# Swap by swap: a minibinder for a TetR/AcrR family regulator

The target is a bacterial TetR/AcrR family transcriptional regulator.

Target sequence: MEKPSELPRLHEFFLSMTRRSFAELGVGDTEVVGYVAALMTDFTRADRLYAMRQAGSATDSVVQMRLATCERPRDAGALERTRALRKYVADYALFMSGLFRTHVERRGALGYYMQEGQRSYRAVSEMDVTLYRTGFLFFQELSKNFEFYSGALDYMRKAYFAPQPVGDSPFATFLRQVEGWITDGLSDN

Starting binder: MSERERRLREIREDLEDWGAMYDQSYKVYGAMLRDPGISREEAERRFRDQADFIEEKVEEVLRRL

A model of the two together, with the target as the first chain:
Amino acid sequence: MEKPSELPRLHEFFLSMTRRSFAELGVGDTEVVGYVAALMTDFTRADRLYAMRQAGSATDSVVQMRLATCERPRDAGALERTRALRKYVADYALFMSGLFRTHVERRGALGYYMQEGQRSYRAVSEMDVTLYRTGFLFFQELSKNFEFYSGALDYMRKAYFAPQPVGDSPFATFLRQVEGWITDGLSDN
Amino acid sequence: MSERERRLREIREDLEDWGAMYDQSYKVYGAMLRDPGISREEAERRFRDQADFIEEKVEEVLRRL
Repeated sequence: MEKPSELPRLHEFFLSMTRRSFAELGVGDTEVVGYVAALMTDFTRADRLYAMRQAGSATDSVVQMRLATCERPRDAGALERTRALRKYVADYALFMSGLFRTHVERRGALGYYMQEGQRSYRAVSEMDVTLYRTGFLFFQELSKNFEFYSGALDYMRKAYFAPQPVGDSPFATFLRQVEGWITDGLSDN
Repeated sequence: MSERERRLREIREDLEDWGAMYDQSYKVYGAMLRDPGISREEAERRFRDQADFIEEKVEEVLRRL
């Protein structure tokens, strides 16, 4: 399914964009830039978008249930699985609150994602302490400055994805037509 | 609120989510077209794959009407 020769070019694209955006904001930390570029590379893929949508749009309770399944780990294997889930939740919250900020604000969910992202990166950092990993400082930084990094993604979107691409999106016209049907209550047909 | 109104609201919300994802994909496509390191053909193929997937999911949502 994936084509390995195309992933490095996509990653280089997002790495260059992320490095430039973050430099404009005074962020030169190569570890943070690399982390965010990897998020961009992963979460712009169609199958990753679908997984994100299933995780985030089922109900707010899906996110809470995933956090609730993170019971106190009983061994290192369980700790690793819990950490992976917490990191995924935090990454999702960062991506949604940053790149999809306008959409998330319209849904009234921005504060929720800010809080959950902060909490989840803190949990990852604490688990890294338990695992004797030096990465705990990195995730502590992401937790403490979550709003800043989310804002950096929002800035990157505004700076490099706006202005709009030339021409109308073909799908936007279709969505407007469907929205009209739903507003008019056309299901009676 | 009636059951029909509730169902239509949920469908609208799902479509809005997919619309946001489509708009983001289209904006990434536009940024790729401005990058000299990515060919127009590669950018178009990546966008087409994304658009096809999202359109398929939108059709699934609409079948719930």

Every structure and binding effect here is a computer prediction, with nothing measured in the lab.

## Along the binder's two helices

The first design carries A20R, in helix 1. The starting binder has no reliable placement on the target, so A20 has no contacts to quote. The swap is predicted to loosen the binder's grip. The variant cannot be placed reliably either, which leaves no structural explanation, and the start remains the incumbent.

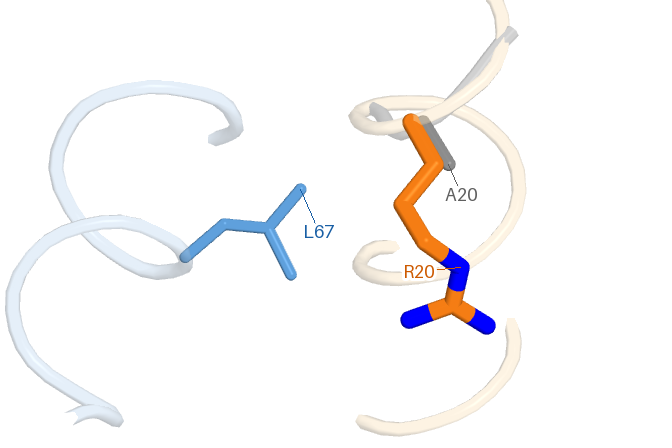
A20R near target L67, with the old binder laid onto the new pose; in close-ups the old side chain is gray, the new one orange and target residues blue. Each close-up shows one of several predicted models, with close polar atoms joined by dashes; the text goes by what most predictions agree on, which may be fewer bonds.

I54Y puts an aromatic ring in helix 2, replacing an isoleucine with no known partners. With it, predicted binding comes out weaker than for the incumbent. The pose is still uncertain, so the tyrosine's surroundings can't be judged, and the swap is dropped.

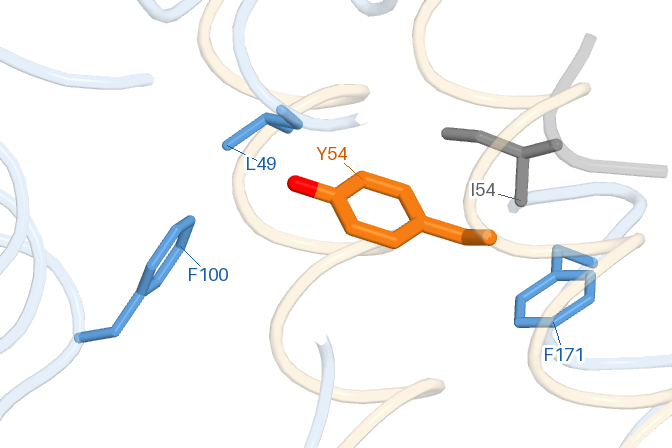
I54Y with target L49, F100 and F171.

Y26Q trades a helix 1 ring, also without assignable contacts, for a polar amide. This variant is expected to lose affinity. Again no dependable complex emerges to show why, and Y26 stays.

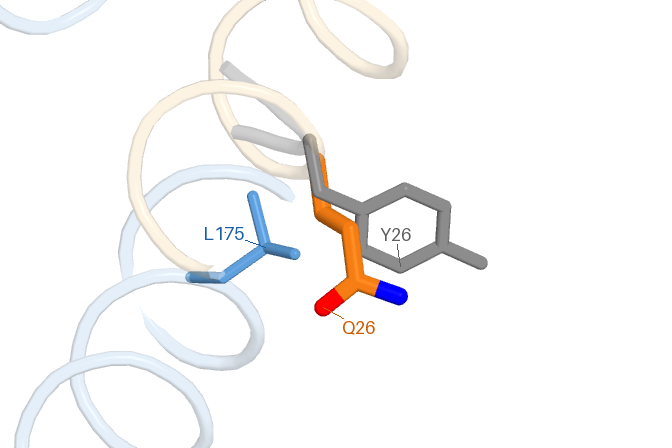
Y26Q near target L175, with the old binder laid onto the new pose.

M21N/Y22L changes two neighbors in helix 1, neither with a known partner. In the model, this variant seems to bind less strongly than the incumbent. Both swaps shrink large side chains, but with the pose unresolved I can't pin the loss on either. Neither is kept.

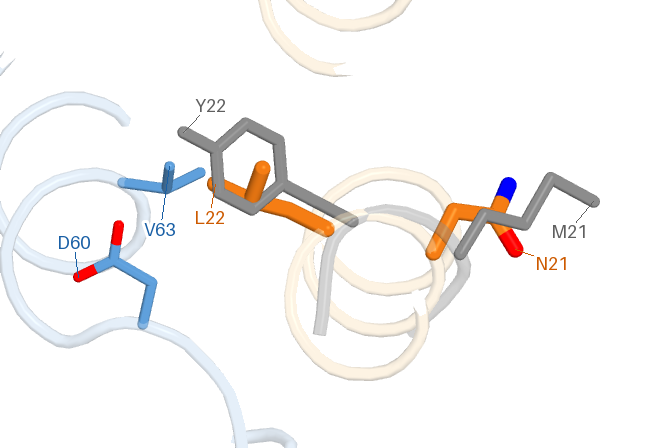
M21N/Y22L near target D60 and V63, with the old binder laid onto the new pose.

E42D shortens an acidic side chain in helix 2, whose contacts are likewise unknown. Per the model, it probably boosts affinity, and it becomes the incumbent. The binder now has a credible pose, with D42 resting against target L7. That modest contact hardly explains the change, so I wouldn't read it as a hot spot.

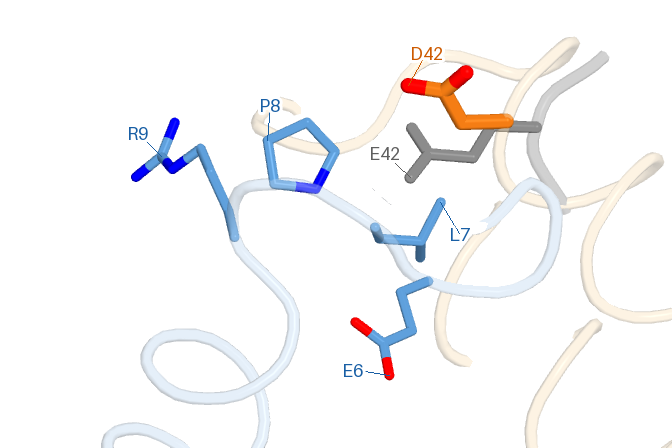
E42D with target E6, L7, P8 and R9.

## Helix 1 and the target's hydrophobic surface

L15Y enlarges a helix 1 leucine that sits against target V178. The predicted grip is loosened drastically, and the swap is dropped. The binder no longer settles into a trustworthy pose. A plausible reading is that leucine fits snugly here, leaving no room for a rigid ring and its hydroxyl.

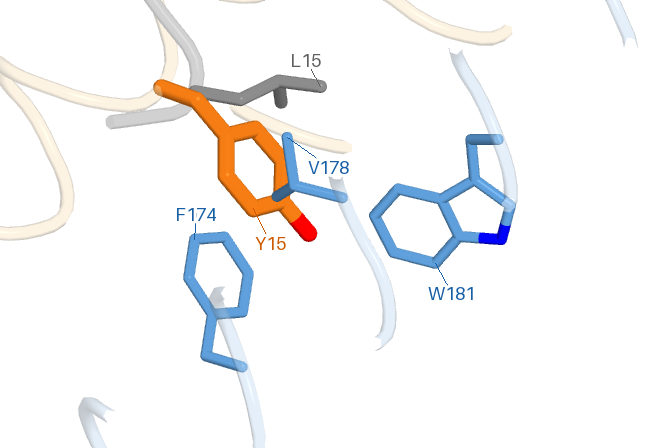
L15Y with target F174, V178 and W181, the variant laid onto the earlier design's pose.

Q24F replaces a helix 1 glutamine lying against target L99 and F100. Computed binding comes out stronger, making this the new incumbent. The phenylalanine keeps those partners and also reaches target T44, F95 and F161. An amide is costly to bury among greasy side chains, whereas a ring can fill the space and meet other aromatics, which probably explains the gain. Meanwhile, the salt bridge to target R107 passes from binder E13 to E16, and E13 gains a backbone hydrogen bond to that arginine.

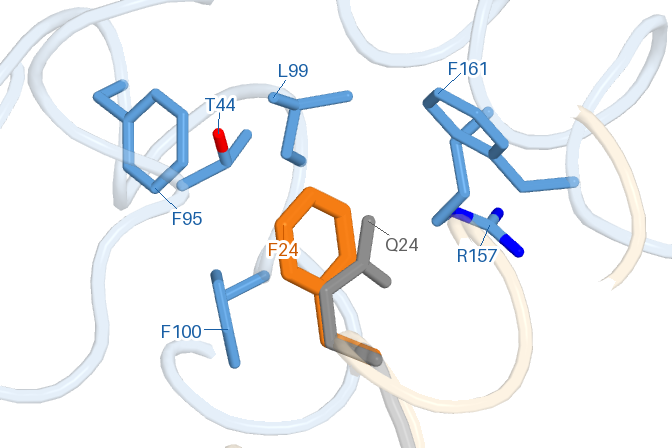
Q24F with target T44, F95, L99, F100, R157 and F161.

A20V/F24I alters that ring along with the alanine one turn away, which touches target F100 and H103. The variant is expected to lose a great deal of affinity, so it is discarded. No reliable pose survives. Valine may crowd a tight spot, isoleucine may underfill the pocket, and both are beta-branched, which suits a helix less well than alanine does. The pair doesn't separate these possibilities.

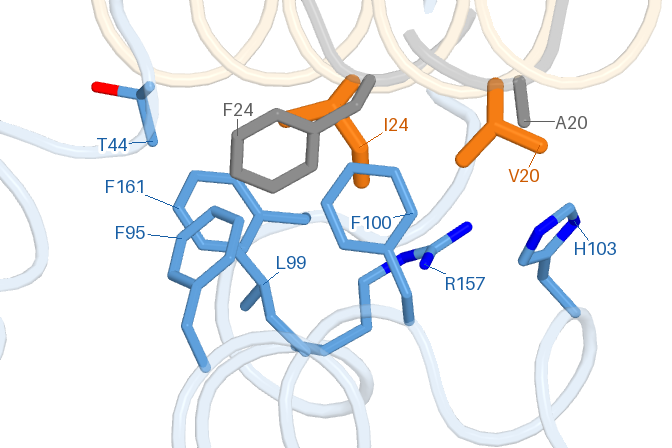
A20V/F24I with target T44, F95, L99, F100, H103, R157 and F161.

E13H/K57I makes a swap in each helix. Binder E13 lies against target R107 and hydrogen bonds to it through the backbone, while K57 leans on target Y50. The modelled variant seems to bind about as strongly as the incumbent, which stays. H13 keeps the contact without the hydrogen bond, and I57 touches target M1 as well as Y50. Apparently neither charge is essential here, though opposite effects could be cancelling.

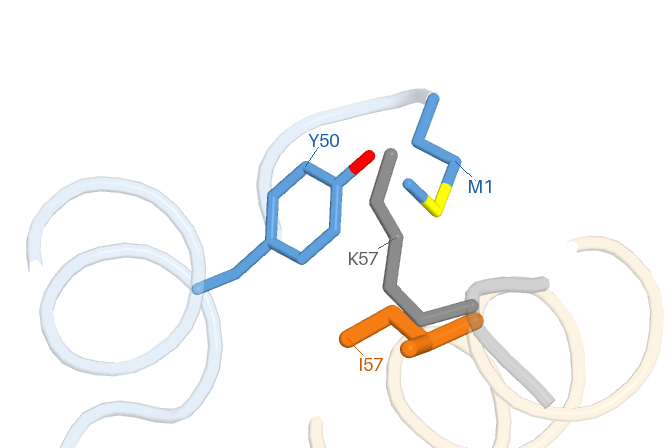
K57I with target M1 and Y50.

F24V/R45Q shrinks the ring nestled among target T44, F95, L99, F100 and F161, and neutralizes a helix 2 arginine with no steady partner. Per the model, this probably lowers affinity, and it is not kept. V24 reaches only target F100, and Q45 still has no lasting contact. The vacated pocket is the likelier cause, consistent with the result for Q24F, although the valine isn't tested alone.

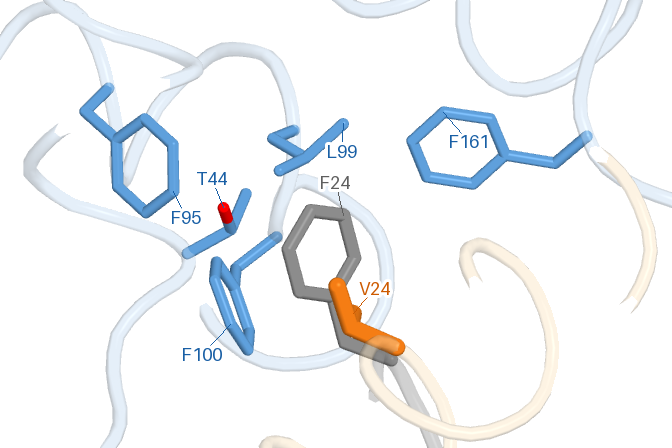
F24V with target T44, F95, L99, F100 and F161.

## Both helices and the edges of the site

K27Q/R46F removes two positive charges. K27, in helix 1, touches target F161 and Q164. R46, in helix 2, touches target L7 and L10 and hydrogen bonds to target T44, including its backbone. The pair is predicted to tighten the grip, and both swaps join the incumbent.

Q27 keeps the lysine's contacts and adds a hydrogen bond to target R157, which binder F24 now touches too. F46 rests on target T44, and binder Q50 takes over the bond to that residue's backbone. Glutamine plausibly suits an arginine neighbor better than lysine does, but the credit can't be divided between the swaps.

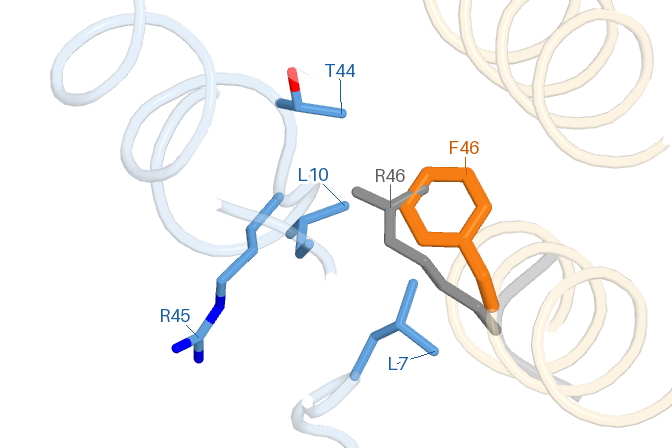
R46F with target L7, L10, T44 and R45.

L8Q makes an early helix 1 position polar, where the leucine touches target G185 and L186. Predicted binding comes out about equal to the incumbent's, so L8 stays. Glutamine still reaches target L186, while binder R4, E5 and R12 each lose a nearby interaction. This end of the helix seems to contribute little through those contacts.

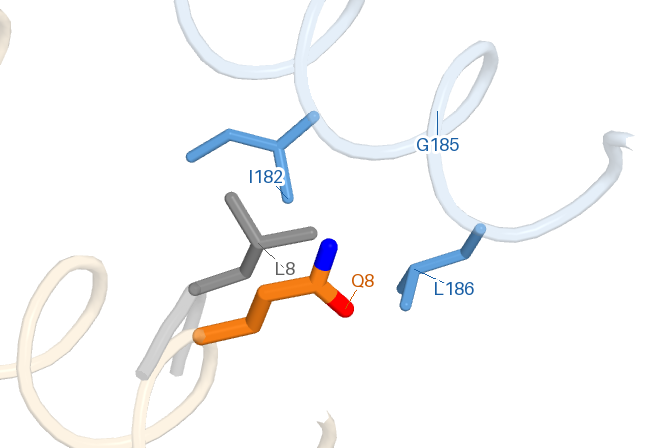
L8Q with target I182, G185 and L186.

W18L/I54Y changes a helix 1 tryptophan lying against target Y50 and R53, and the helix 2 isoleucine touching target A46 and F171. The variant is expected to gain affinity, and it takes over as incumbent. L18 retains only target Y50, and Y54 only target A46. Elsewhere, binder Y26 picks up target S169 and P170, and binder V28 reaches target F14.

Since both swapped positions lose partners, the benefit may come from the binder seating differently, with a smaller side chain in one helix offsetting a larger one in the other. I54Y alone scores worse in the starting binder, so its effect may depend on the background, or W18L may carry the pair.

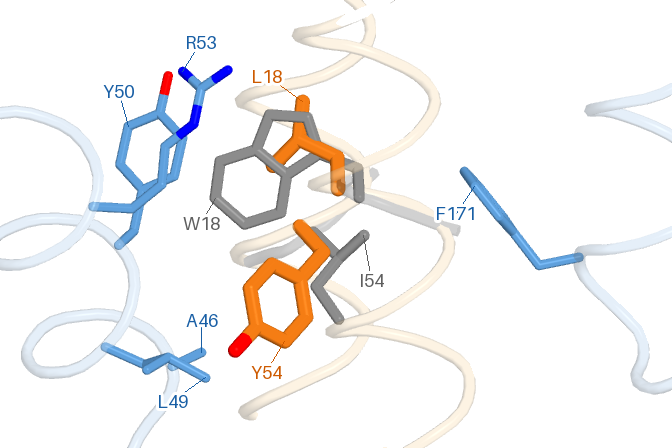
W18L/I54Y with target A46, L49, Y50, R53 and F171.

A31R/F53L replaces a helix 1 alanine facing target F13 and F161, and a helix 2 ring spread over target A46, D47 and Y50. The modelled variant seems to bind less strongly, and it is set aside. R31 adds target M17, but L53 keeps only target A46, and binder F24 loses target T44 and F95. A long, charged side chain between aromatics could disturb the fit, as could the missing ring.

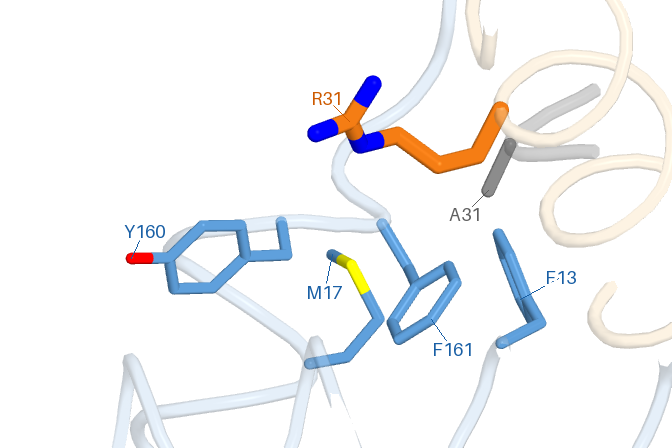
A31R with target F13, M17, Y160 and F161.

F53L by itself changes just the ring on target A46, D47 and Y50. Per the model, it probably lowers affinity, so F53 stays. Leucine holds on to target A46 and D47 but misses Y50, as it does in the double swap, suggesting that the ring-to-ring contact matters. F53L could therefore account for the previous loss, leaving the effect of A31R unknown.

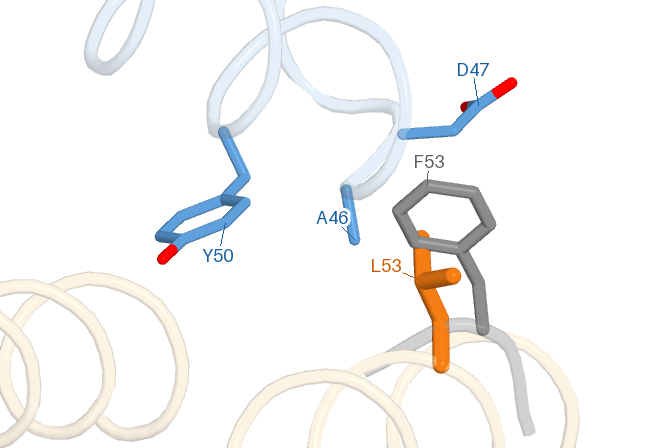
F53L with target A46, D47 and Y50.

## Helix 1, the loop and the target's arginines

V28A/D35S trims a helix 1 valine touching target F14, T44 and F161, and a loop aspartate beside target F13. The predicted grip stays about as it was, and the incumbent stands. A28 keeps only target F161, while S35 still meets target F13. New contacts from binder I38 to target L7 and binder D49 to target P4 may compensate, or the valine's extra reach may be worth little.

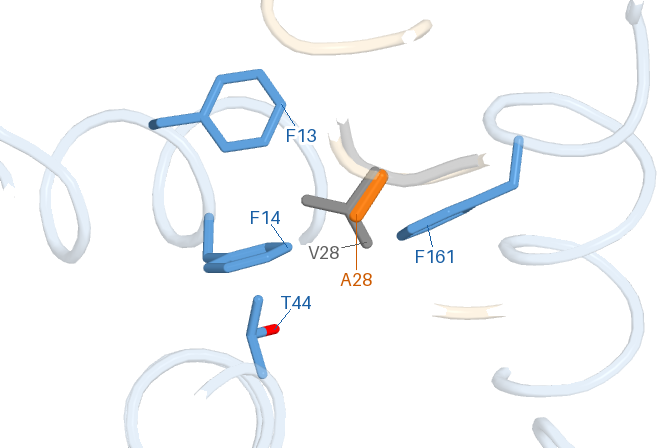
V28A with target F13, F14, T44 and F161.

Q27E puts a charge on the glutamine that hydrogen bonds to target R157 and touches target F161. Computed binding comes out about level with the incumbent, so Q27 stays. Glutamate forms a salt bridge with R157, keeps F161 and adds target A162. The cost of stripping water from a charged group may offset the ion pair, making either residue a workable partner.

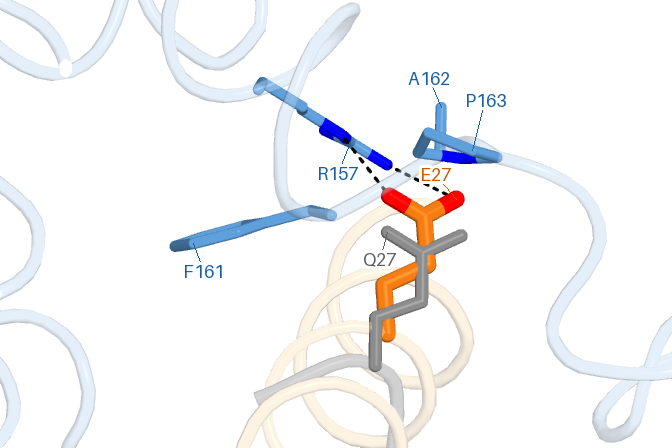
Q27E with target R157, F161, A162 and P163.

E13L/Q50M makes two polar positions hydrophobic. In this incumbent, binder E13 forms a salt bridge with target R107, and Q50, in helix 2, touches target A46 and hydrogen bonds to its backbone. The variant is expected to lose affinity and is dropped. L13 still lies against R107, with a backbone hydrogen bond but no salt bridge, and M50 only grazes A46. Because E13H is tolerated in an earlier pair, I suspect the loss of the glutamine's bond, though neither swap is isolated.

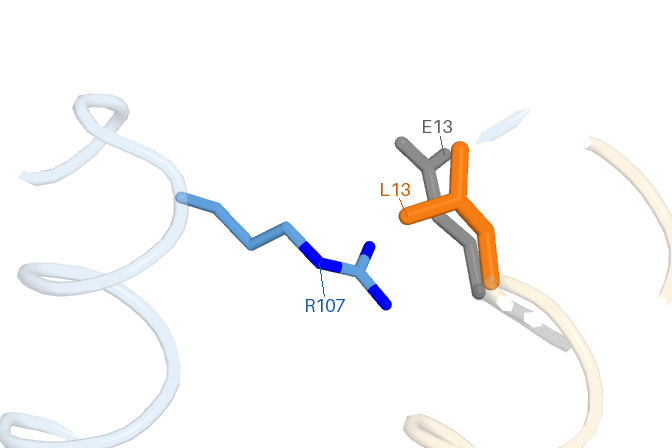
E13L with target R107.

## The assembled interface

The best design overall is the incumbent from the W18L/I54Y step, carrying W18L/Q24F/K27Q/E42D/R46F/I54Y. It is predicted to bind far better than the start, with a confidently modelled interface.

Final binder: MSERERRLREIREDLEDLGAMYDFSYQVYGAMLRDPGISREDAERFFRDQADFYEEKVEEVLRRL

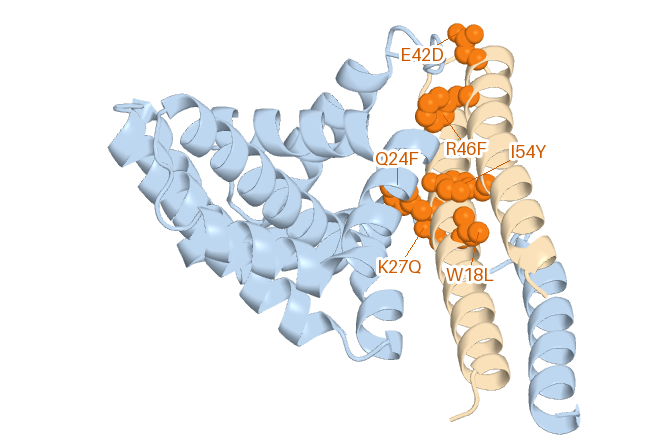
The whole final complex, with the target pale blue, the binder pale orange and side chains that differ from the start as orange spheres.

## What this target wants

The predictions favor a long helix that lays hydrophobic side chains along the target, with a second helix covering the stretch from target T44 to Y50. The best-supported choices are an aromatic ring at binder position 24, in the pocket around target F95, L99 and F100; phenylalanine at 53, against target Y50; and leucine at 15, against target V178. Alanine is the safer choice at 20. Binder L18, F46 and Y54 belong to favored designs, but only as members of pairs, and the benefit of D42 is unexplained.

Around that core, the model favors polar partners for the target's arginines: glutamine or glutamate at binder 27 for target R157, and acidic residues at binder 13, 14, 16 and 17 for target R53 and R107, though of those acids only E13 is varied. Binder Q50 looks worth keeping for its hydrogen bond to the target backbone. Binder positions 8, 28, 35 and 57 appear more forgiving.

The predictions argue against tyrosine at binder 15, leucine at 53 and smaller aliphatic residues at 24, especially isoleucine combined with valine at 20. They also give no reason to assume that turning a hydrogen bond into a salt bridge will tighten binding.